Student: A phenylalanine in one helix of our target, the transcriptional repressor NrdR, meets two aromatic side chains of the starting nanobody. Here are both chains.

Target: MKCPYCDHTDTRVSDSRESKDQTSIKRRRECQNCEKRFSTYEKVLKLDLEVRKSNGQIEEFNIQKIKRSLLKACEKRPITLEQIENVLDGVLKDLKKVKEDHIPTDAIGKFVLKNIKDLDEIAFLKYAIVHNNYSSMNDFMKEIDKIKDFKGITYRRKPQKKCD

Nanobody: QVQLVESGGGLVQAGGSLRLSCAASGYTYSIWGMGWFRQAPGKEREGVAAMLFFGVRTLYADSVKGRFTISRDKGKNTVYLQMDSLKPEDTATYYCAAARKTDGGFVWAHWGQGTQVTVSS

Here is the predicted structure of the unmutated complex.
């Protein structure tokens, strides 16, 4: 990396730290010519993934959209920013396993739900409500208030034995 | 895919206790509730106890209220059925079930193989 003071190109990293959101790395650098120190940070410029929306339109994957949704679901929950970054890292790992060029939007939501399941049950529920097209927690609560007994949840088919 | 594995069944004398457990594995983040059903020979399968919507709703059959208690591990997909003051009428195959969200509500979509509970006098 070029030194901002003397333009010499031989600079060494002396320290590196990940940001709390794990989307960037802060590096402390020292110029080998003038010995002055400076800081840089590194982040992903572009992720080569595309998303297929429910209407069939294709758009570029946007990790910040997922982060905003997580922050909203985690609002007023005892969840640190570091924990949210760990969820995002897990979602990115799951997305990298997908072999398709175009990721369905509902698959992203499923990966988010997978990665927050054990973190906080209220945050999971808040995210799941939006993912399942409820307008609010109140709308969800109205639906479940109708379930008073076992008949309030249907059978798709007669129960059958399954092998383990 | 979701797999449910029951354990803890067996033979017990009337008045005794048993604790059933059910562990869910696989695509468990699709599960909105877990519960217990039972079926005696020649009878229809009936609901026993359920914990739904991450604990927001708990159901018990009238025949087991005050004797059976459903519980779960926090943050895990394992439920337990504590069965106290067992009666010969409680003799049945006990099945674990898991509920999924559908377009119009919820469905008991996943079932275990069952575990036998026999209560002798």
């Amino acid at each position: 990396m070029k030194c901002p003071y003397c333009d010499h190109t031989d600079t060494r990293v002396s320290d590196s730290r990940e940001s709390k959101d794990q989307t960037s790395i802060k590096r402390r650098r020292e110029c080998q010519n003038c010995e002055k120190r400076f800081s840089t940070y590194e982040k992903v410029l572009k992720l080569d993934l595309e998303v297929r929306k429910s209407n069939g339109q294709i758009e570029e994957f946007n990790i910040q959209k997922i982060k905003r949704s997580l922050l909203k679901a985690c609002e007023k929950r005892p969840i640190t920013l570091e924990q949210i970054e760990n969820v995002l890292d897990g979602v990115l790992k799951d997305l990298k396993k997908v072999k398709e060029d175009h990721i369905p939007t509902d698959a992203i939501g499923k990966f988010v739900l997978k990665n927050i399941k054990d973190l906080d049950e209220i945050a999971f529920l808040k995210y799941a409500i939006v993912h399942n097209n409820y307008s609010s927690m109140n709308d969800f609560m109205k639906e479940i208030d109708k379930i008073k007994d076992f008949k309030g949840i249907t059978y798709r088919r007669k129960p059958q034995k399954k092998c383990d | 895919q979701v797999q449910l594995v029951e354990s803890g069944g067996g033979l017990v004398q009337a008045g005794g206790s048993l604790r059933l457990s059910c562990a869910a594995s696989g695509y468990t983040y699709s599960i909105w509730g877990m519960g217990w059903f039972r079926q005696a020979p020649g009878k229809e399968r009936e609901g026993v106890a359920a914990m739904l919507f991450f604990g927001v709703r708990t159901l018990y059959a009238d025949s087991v209220k005050g004797r059976f208690t459903i519980s779960r591990d926090k943050g895990k997909n394992t439920v337990y059925l504590q069965m106290d003051s067992l009666k010969p009428e409680d003799t049945a195959t006990y099945y674990c079930a898991a509920a999924r969200k559908t377009d119009g509500g919820f469905v008991w979509a996943h079932w275990g193989q069952g575990t036998q509970v026999t209560v002798s006098s």

Tutor: That is Phe140. All structures and outcomes here are computed, not measured. Each mutant is compared with the template, the best design so far. Numbering is sequential along each chain, not an antibody scheme. Swaps and residues called "ours" are the nanobody's; the rest are the target's.

Student: Is predicted binding gained or reduced with tyrosine 29 to isoleucine, glycine 105 to arginine and phenylalanine 106 to tyrosine? The originals touch Lys114, Glu143 (faintly), and Ile147, Ile153 and Thr154, respectively.

Tutor: Reduced. No reliable pose emerges. Added bulk and polarity may suit those isoleucines poorly.

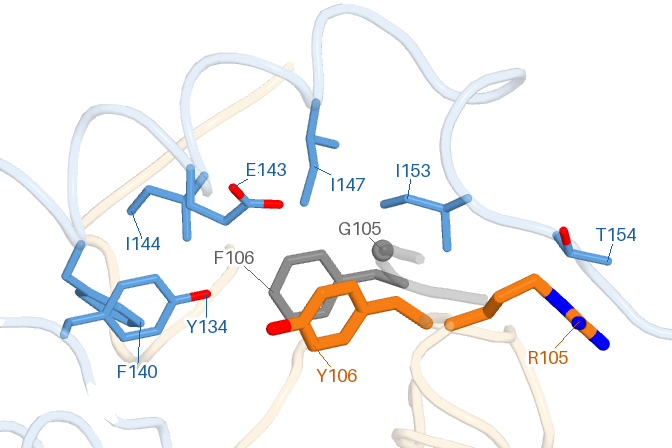
Phenylalanine 106 to tyrosine and glycine 105 to arginine near Glu143 and Ile147, with old side chains gray, new ones orange and target residues blue. Dashes in these pictures mark polar contacts in a single prediction; the text counts only contacts that most of the models share.

Student: Tighter or looser after phenylalanine 54 to leucine, arginine 57 to lysine and alanine 109 to serine? The ring contacts Phe124 and Leu125, the arginine pairs with Asp145, and the alanine has no steady partner.

Tutor: Predicted looser, with uncertain placement. Leucine may cover that hydrophobic patch less well.

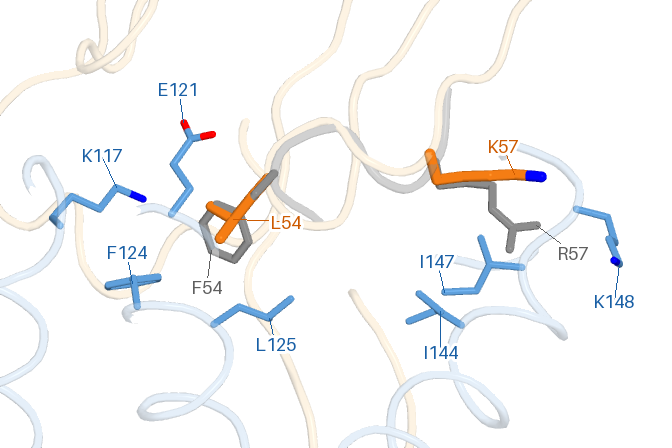
Phenylalanine 54 to leucine and arginine 57 to lysine near Phe124 and Leu125.

Student: Are valine 56 to tryptophan, arginine 100 to threonine and valine 107 to isoleucine bad news? Our Val56 touches Met141 and Ile144, our Val107 Thr154 and Arg156, the arginine nothing steadily.

Tutor: No, good news: predicted binding rises, making this the template. The pose shifts. Our Trp56 keeps valine's partners, adds Phe124, Leu125 and Phe140, and hydrogen-bonds to Glu121. The other two lack steady contacts, so the broad ring plausibly helps, though it isn't tested alone.

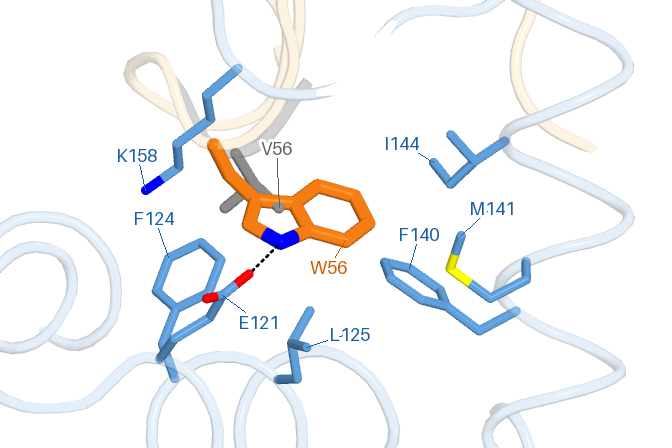
Valine 56 to tryptophan among Glu121, Phe124, Leu125 and Phe140.

Student: Suppose we try threonine 28 to asparagine and tryptophan 108 to tyrosine. The threonine's backbone bonds to Lys110; the tryptophan rests against Ile147. An upgrade?

Tutor: No, a large predicted downgrade. Without a dependable pose, the contacts can't explain it.

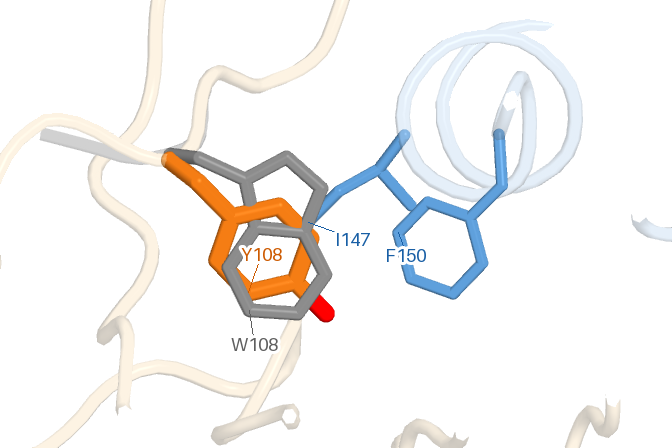
Tryptophan 108 to tyrosine near Ile147 and Phe150.

Student: Should isoleucine 31 to aspartate, phenylalanine 53 to serine and phenylalanine 106 to threonine enhance or reduce affinity? The isoleucine's backbone bonds to Lys110; both rings contact Phe140 and Ile144.

Tutor: Expected to reduce it sharply, with no settled pose. Small polar side chains probably leave that greasy surface uncovered.

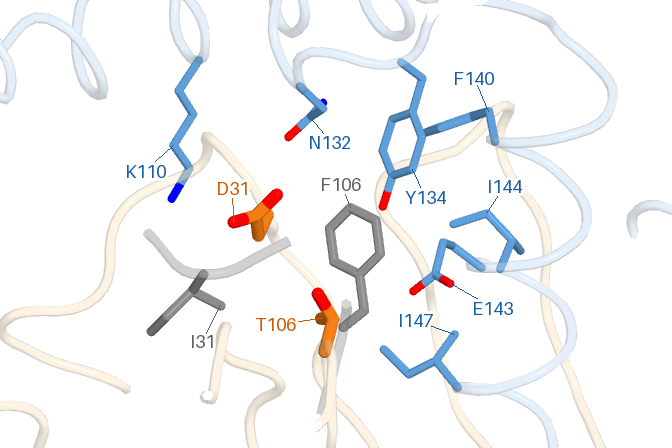
Phenylalanine 106 to threonine and isoleucine 31 to aspartate near Phe140 and Lys110.

Student: Gained or reduced with phenylalanine 54 to tyrosine, tryptophan 56 to leucine and phenylalanine 106 to tyrosine? Our Phe54 now lies along Lys110, Leu113, Lys114 and Lys117; the others share Phe140 and Ile144.

Tutor: Greatly reduced in the prediction, and the pose is unclear. Leucine cannot match tryptophan's reach or hydrogen bond, and the added hydroxyls may fit badly.

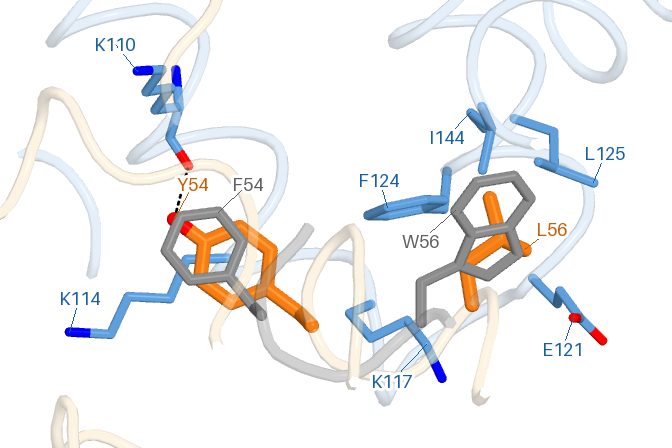
Tryptophan 56 to leucine and phenylalanine 54 to tyrosine near Lys117 and Phe124.

Student: Tighter or looser after tyrosine 27 to asparagine and arginine 57 to proline? The tyrosine touches Pro104; the arginine now forms a salt bridge with Glu121.

Tutor: Predicted much looser, with no convincing placement. Proline may distort CDR2, our second binding loop, while asparagine gives up ring packing.

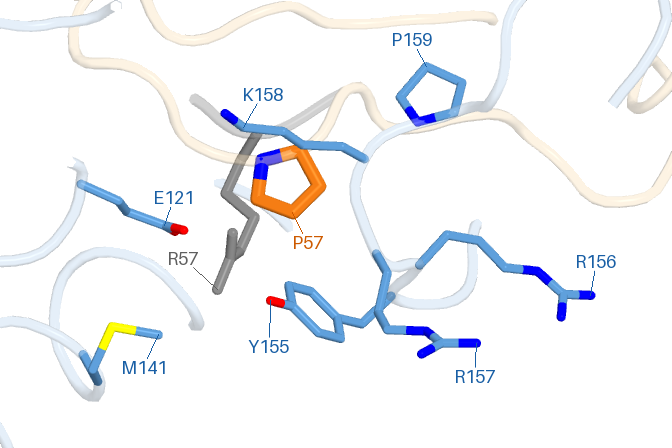
Arginine 57 to proline near Glu121 and Met141.

Student: Are alanine 50 to lysine, leucine 52 to isoleucine and phenylalanine 54 to leucine bad news? They start against Phe150, Ile147 and the Lys110 helix, respectively.

Tutor: Yes, predicted binding suffers badly, and no firm pose appears. A long, charged lysine may not fit beside Phe150, and our Phe54 ring is gone again.

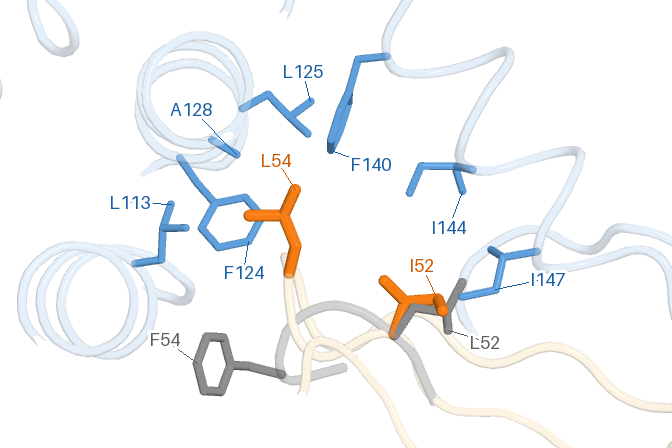
Phenylalanine 54 to leucine and leucine 52 to isoleucine near Leu113 and Ile147.

Student: Would glycine 105 to alanine and phenylalanine 106 to aspartate be an upgrade? The glycine grazes Tyr134 and Glu143; the ring nestles among Tyr134, Phe140, Glu143 and Ile147.

Tutor: No, a steep predicted downgrade, leaving the pose unresolved. Aspartate would bring negative charge to a largely hydrophobic spot beside Glu143.

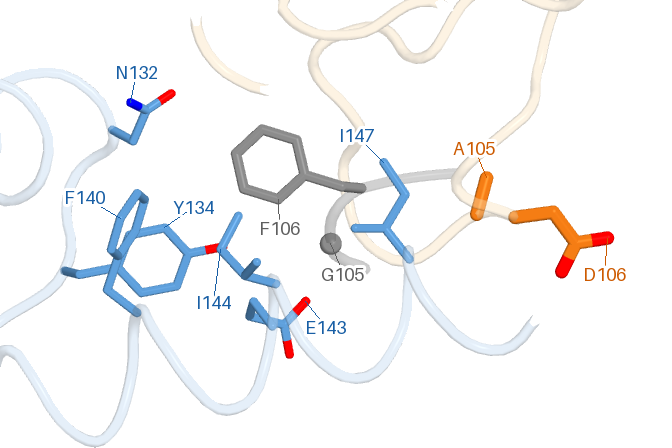
Phenylalanine 106 to aspartate and glycine 105 to alanine near Tyr134, Phe140 and Glu143.

Student: Should arginine 57 to valine and leucine 59 to valine enhance or reduce affinity? The arginine pairs with Glu121; the leucine touches Lys148 and Phe150.

Tutor: Expected to enhance it, so this becomes the template. Our Val57 meets Ile144 and Lys148, and our Val59 keeps leucine's partners. The salt bridge seems dispensable; compact nonpolar side chains may sit better here.

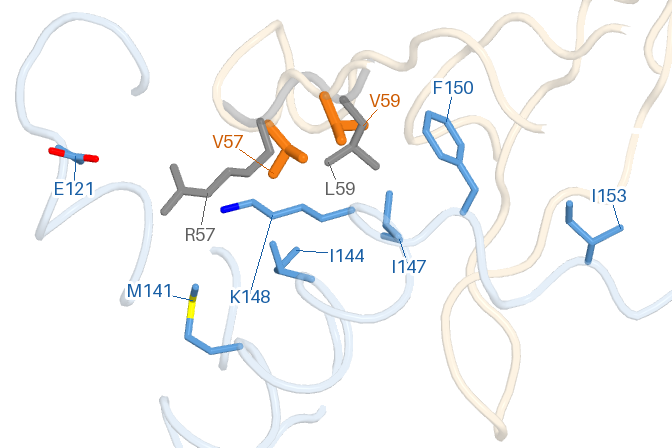
Leucine 59 to valine and arginine 57 to valine near Ile144, Lys148 and Phe150.

Student: Gained or reduced with alanine 99 to leucine and tryptophan 108 to tyrosine? The alanine has no steady partner; the tryptophan now only brushes Ile147 and Lys151 through Ile153.

Tutor: Gained, by prediction, and both swaps join the template. Our Leu99 reaches Ile147. Our Tyr108 contacts Ile147 and Phe150, hydrogen-bonds to Ile147's backbone, and bonds through its own backbone to Gly152 and Thr154, probably anchoring that loop. The earlier loss with this tyrosine may reflect the accompanying asparagine or the different template.

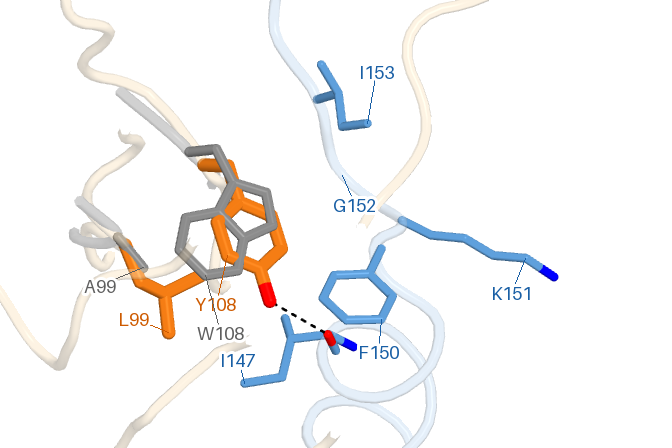
Tryptophan 108 to tyrosine and alanine 99 to leucine near Ile147 and Phe150.

Student: Tighter or looser after isoleucine 107 to arginine and tyrosine 108 to valine? The isoleucine touches Gly152; the tyrosine holds that loop and Ile147.

Tutor: Predicted far looser. Our Arg107 meets Thr154; our Val108 bonds to it through the backbone and touches Tyr155. The tyrosine's hold on Ile147 and Phe150 is lost, which likely matters.

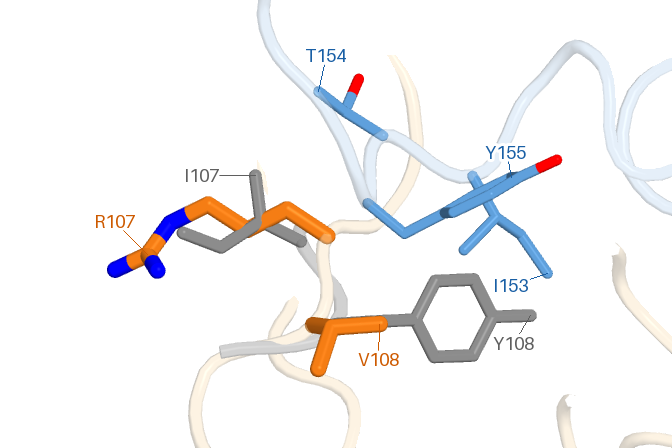
Tyrosine 108 to valine and isoleucine 107 to arginine near Thr154 and Tyr155.

Student: Are glycine 55 to glutamate and alanine 109 to serine bad news? The originals just skim Lys117 and Thr154, respectively.

Tutor: Yes, predicted binding falls steeply, with no trustworthy pose. Such faint contacts don't explain it; perhaps our loop needs glycine's flexibility.

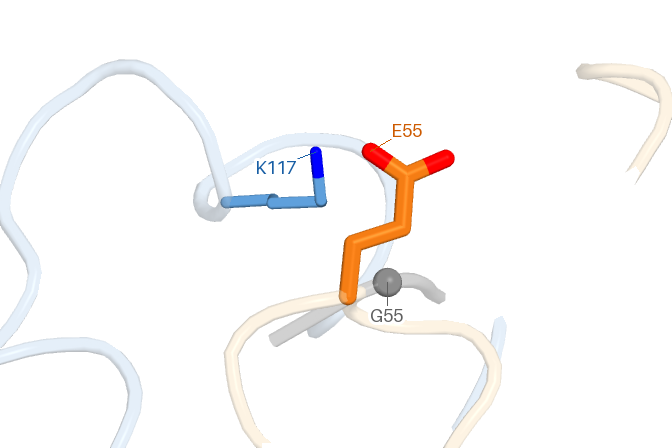
Glycine 55 to glutamate near Lys117.

Student: Suppose we take tryptophan 32 to threonine and valine 59 to tyrosine. The tryptophan spans Lys110, Leu113, His131 and Asn132; the valine touches Lys148 and Phe150. An upgrade?

Tutor: No, a major predicted downgrade, and placement is uncertain. Threonine may leave a gap, and tyrosine may crowd its neighbors.

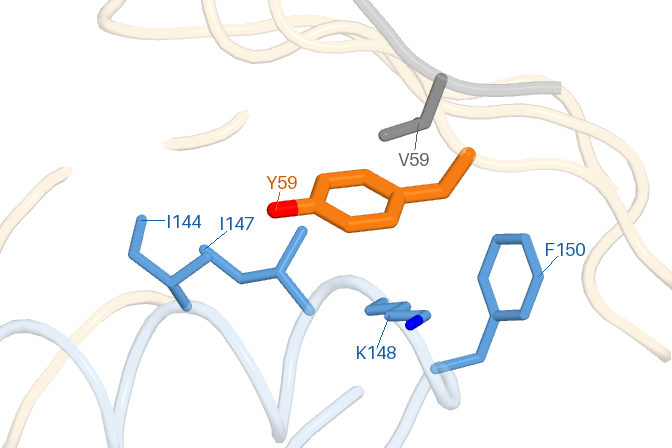
Valine 59 to tyrosine near Lys148 and Phe150.

Student: Should threonine 28 to isoleucine and tyrosine 108 to arginine enhance or reduce affinity? The threonine's backbone bonds to Lys110; the tyrosine lies against Ile147 and Phe150.

Tutor: Expected to reduce it greatly, without a clear pose. Arginine probably suits those nonpolar partners poorly, though both threonine 28 replacements accompany losses too.

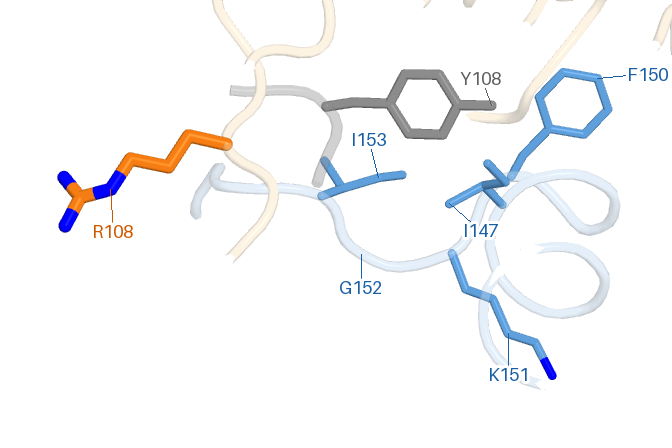
Tyrosine 108 to arginine near Ile147 and Phe150.

Student: Gained or reduced with tyrosine 29 to phenylalanine and glycine 104 to asparagine? The tyrosine contacts Val98, Ala107 and Phe111 and hydrogen-bonds to Glu100; the glycine grazes Glu143 and Lys146.

Tutor: Heavily reduced, the prediction says. The pose shifts, our Phe29 finds no steady partner, and our Asn104 only brushes Glu143. Backbone bonds to Lys110 vanish too. The hydroxyl may help position our CDR1 loop.

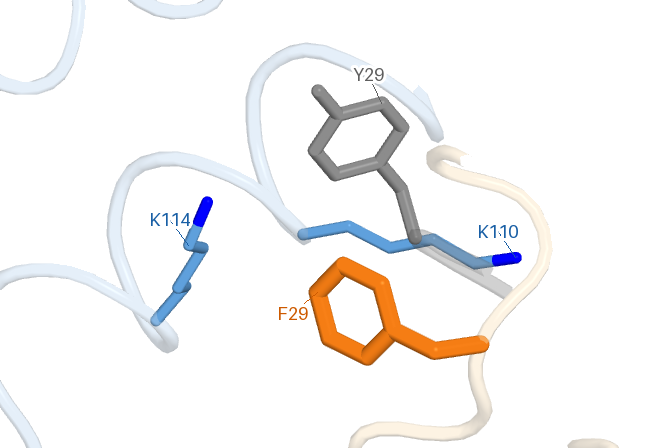
Tyrosine 29 to phenylalanine near Lys110 and Lys114.

Student: Tighter or looser after phenylalanine 54 to tryptophan and phenylalanine 106 to threonine? The first lines the Lys110 helix; the second contacts Asn132, Tyr134 and Phe140.

Tutor: Predicted much looser, with no reliable placement. Tryptophan may be too large, and threonine too small.

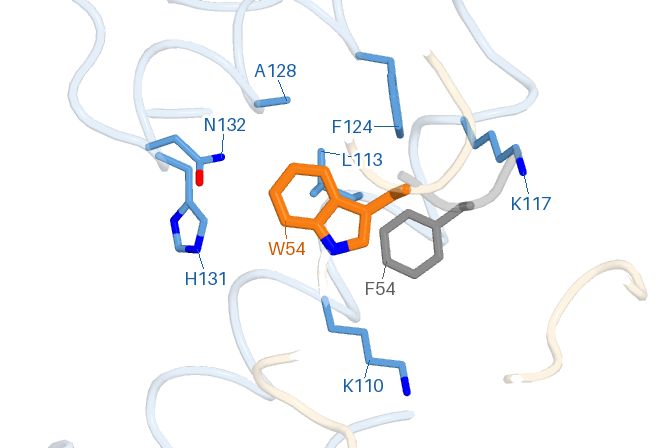
Phenylalanine 54 to tryptophan near Lys110, Leu113 and Lys117.

Student: Which design comes out best?

Tutor: The template carrying our Trp56, Val57, Val59, Leu99, Thr100, Ile107 and Tyr108. Its modeled interface is confident, and its predicted binding far exceeds the start's.

Final sequence: QVQLVESGGGLVQAGGSLRLSCAASGYTYSIWGMGWFRQAPGKEREGVAAMLFFGWVTVYADSVKGRFTISRDKGKNTVYLQMDSLKPEDTATYYCAALTKTDGGFIYAHWGQGTQVTVSS

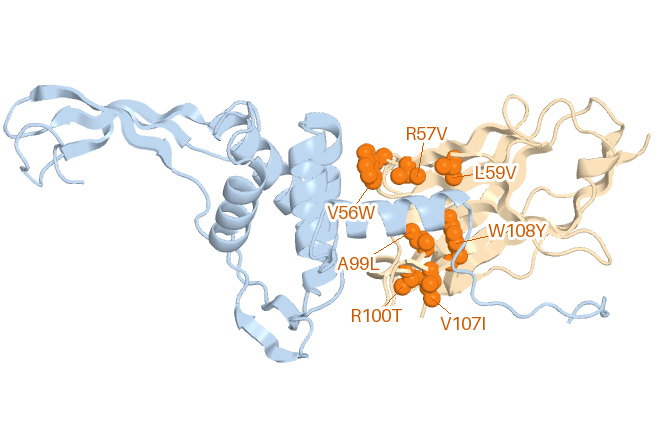
The final complex, target pale blue and binder pale orange, with changed side chains as orange spheres.

Student: So what does this target want?

Tutor: The predictions favor aromatic cover around Phe140 and Ile144, supplied by our Phe53, Trp56 and Phe106. Along the Lys110 helix they favor our Trp32 and Phe54, with our Tyr29 bonding to Glu100. Around Ile147 and Phe150 they favor our Leu99, the hydrogen-bonding Tyr108, and compact valines at 57 and 59.

They disfavor shrinking those rings, putting charge against hydrophobic patches, and replacing our loop glycines. Even conservative swaps at 54 and 106 accompany predicted losses. Every mutant combines swaps, though, so each position's role remains an inference.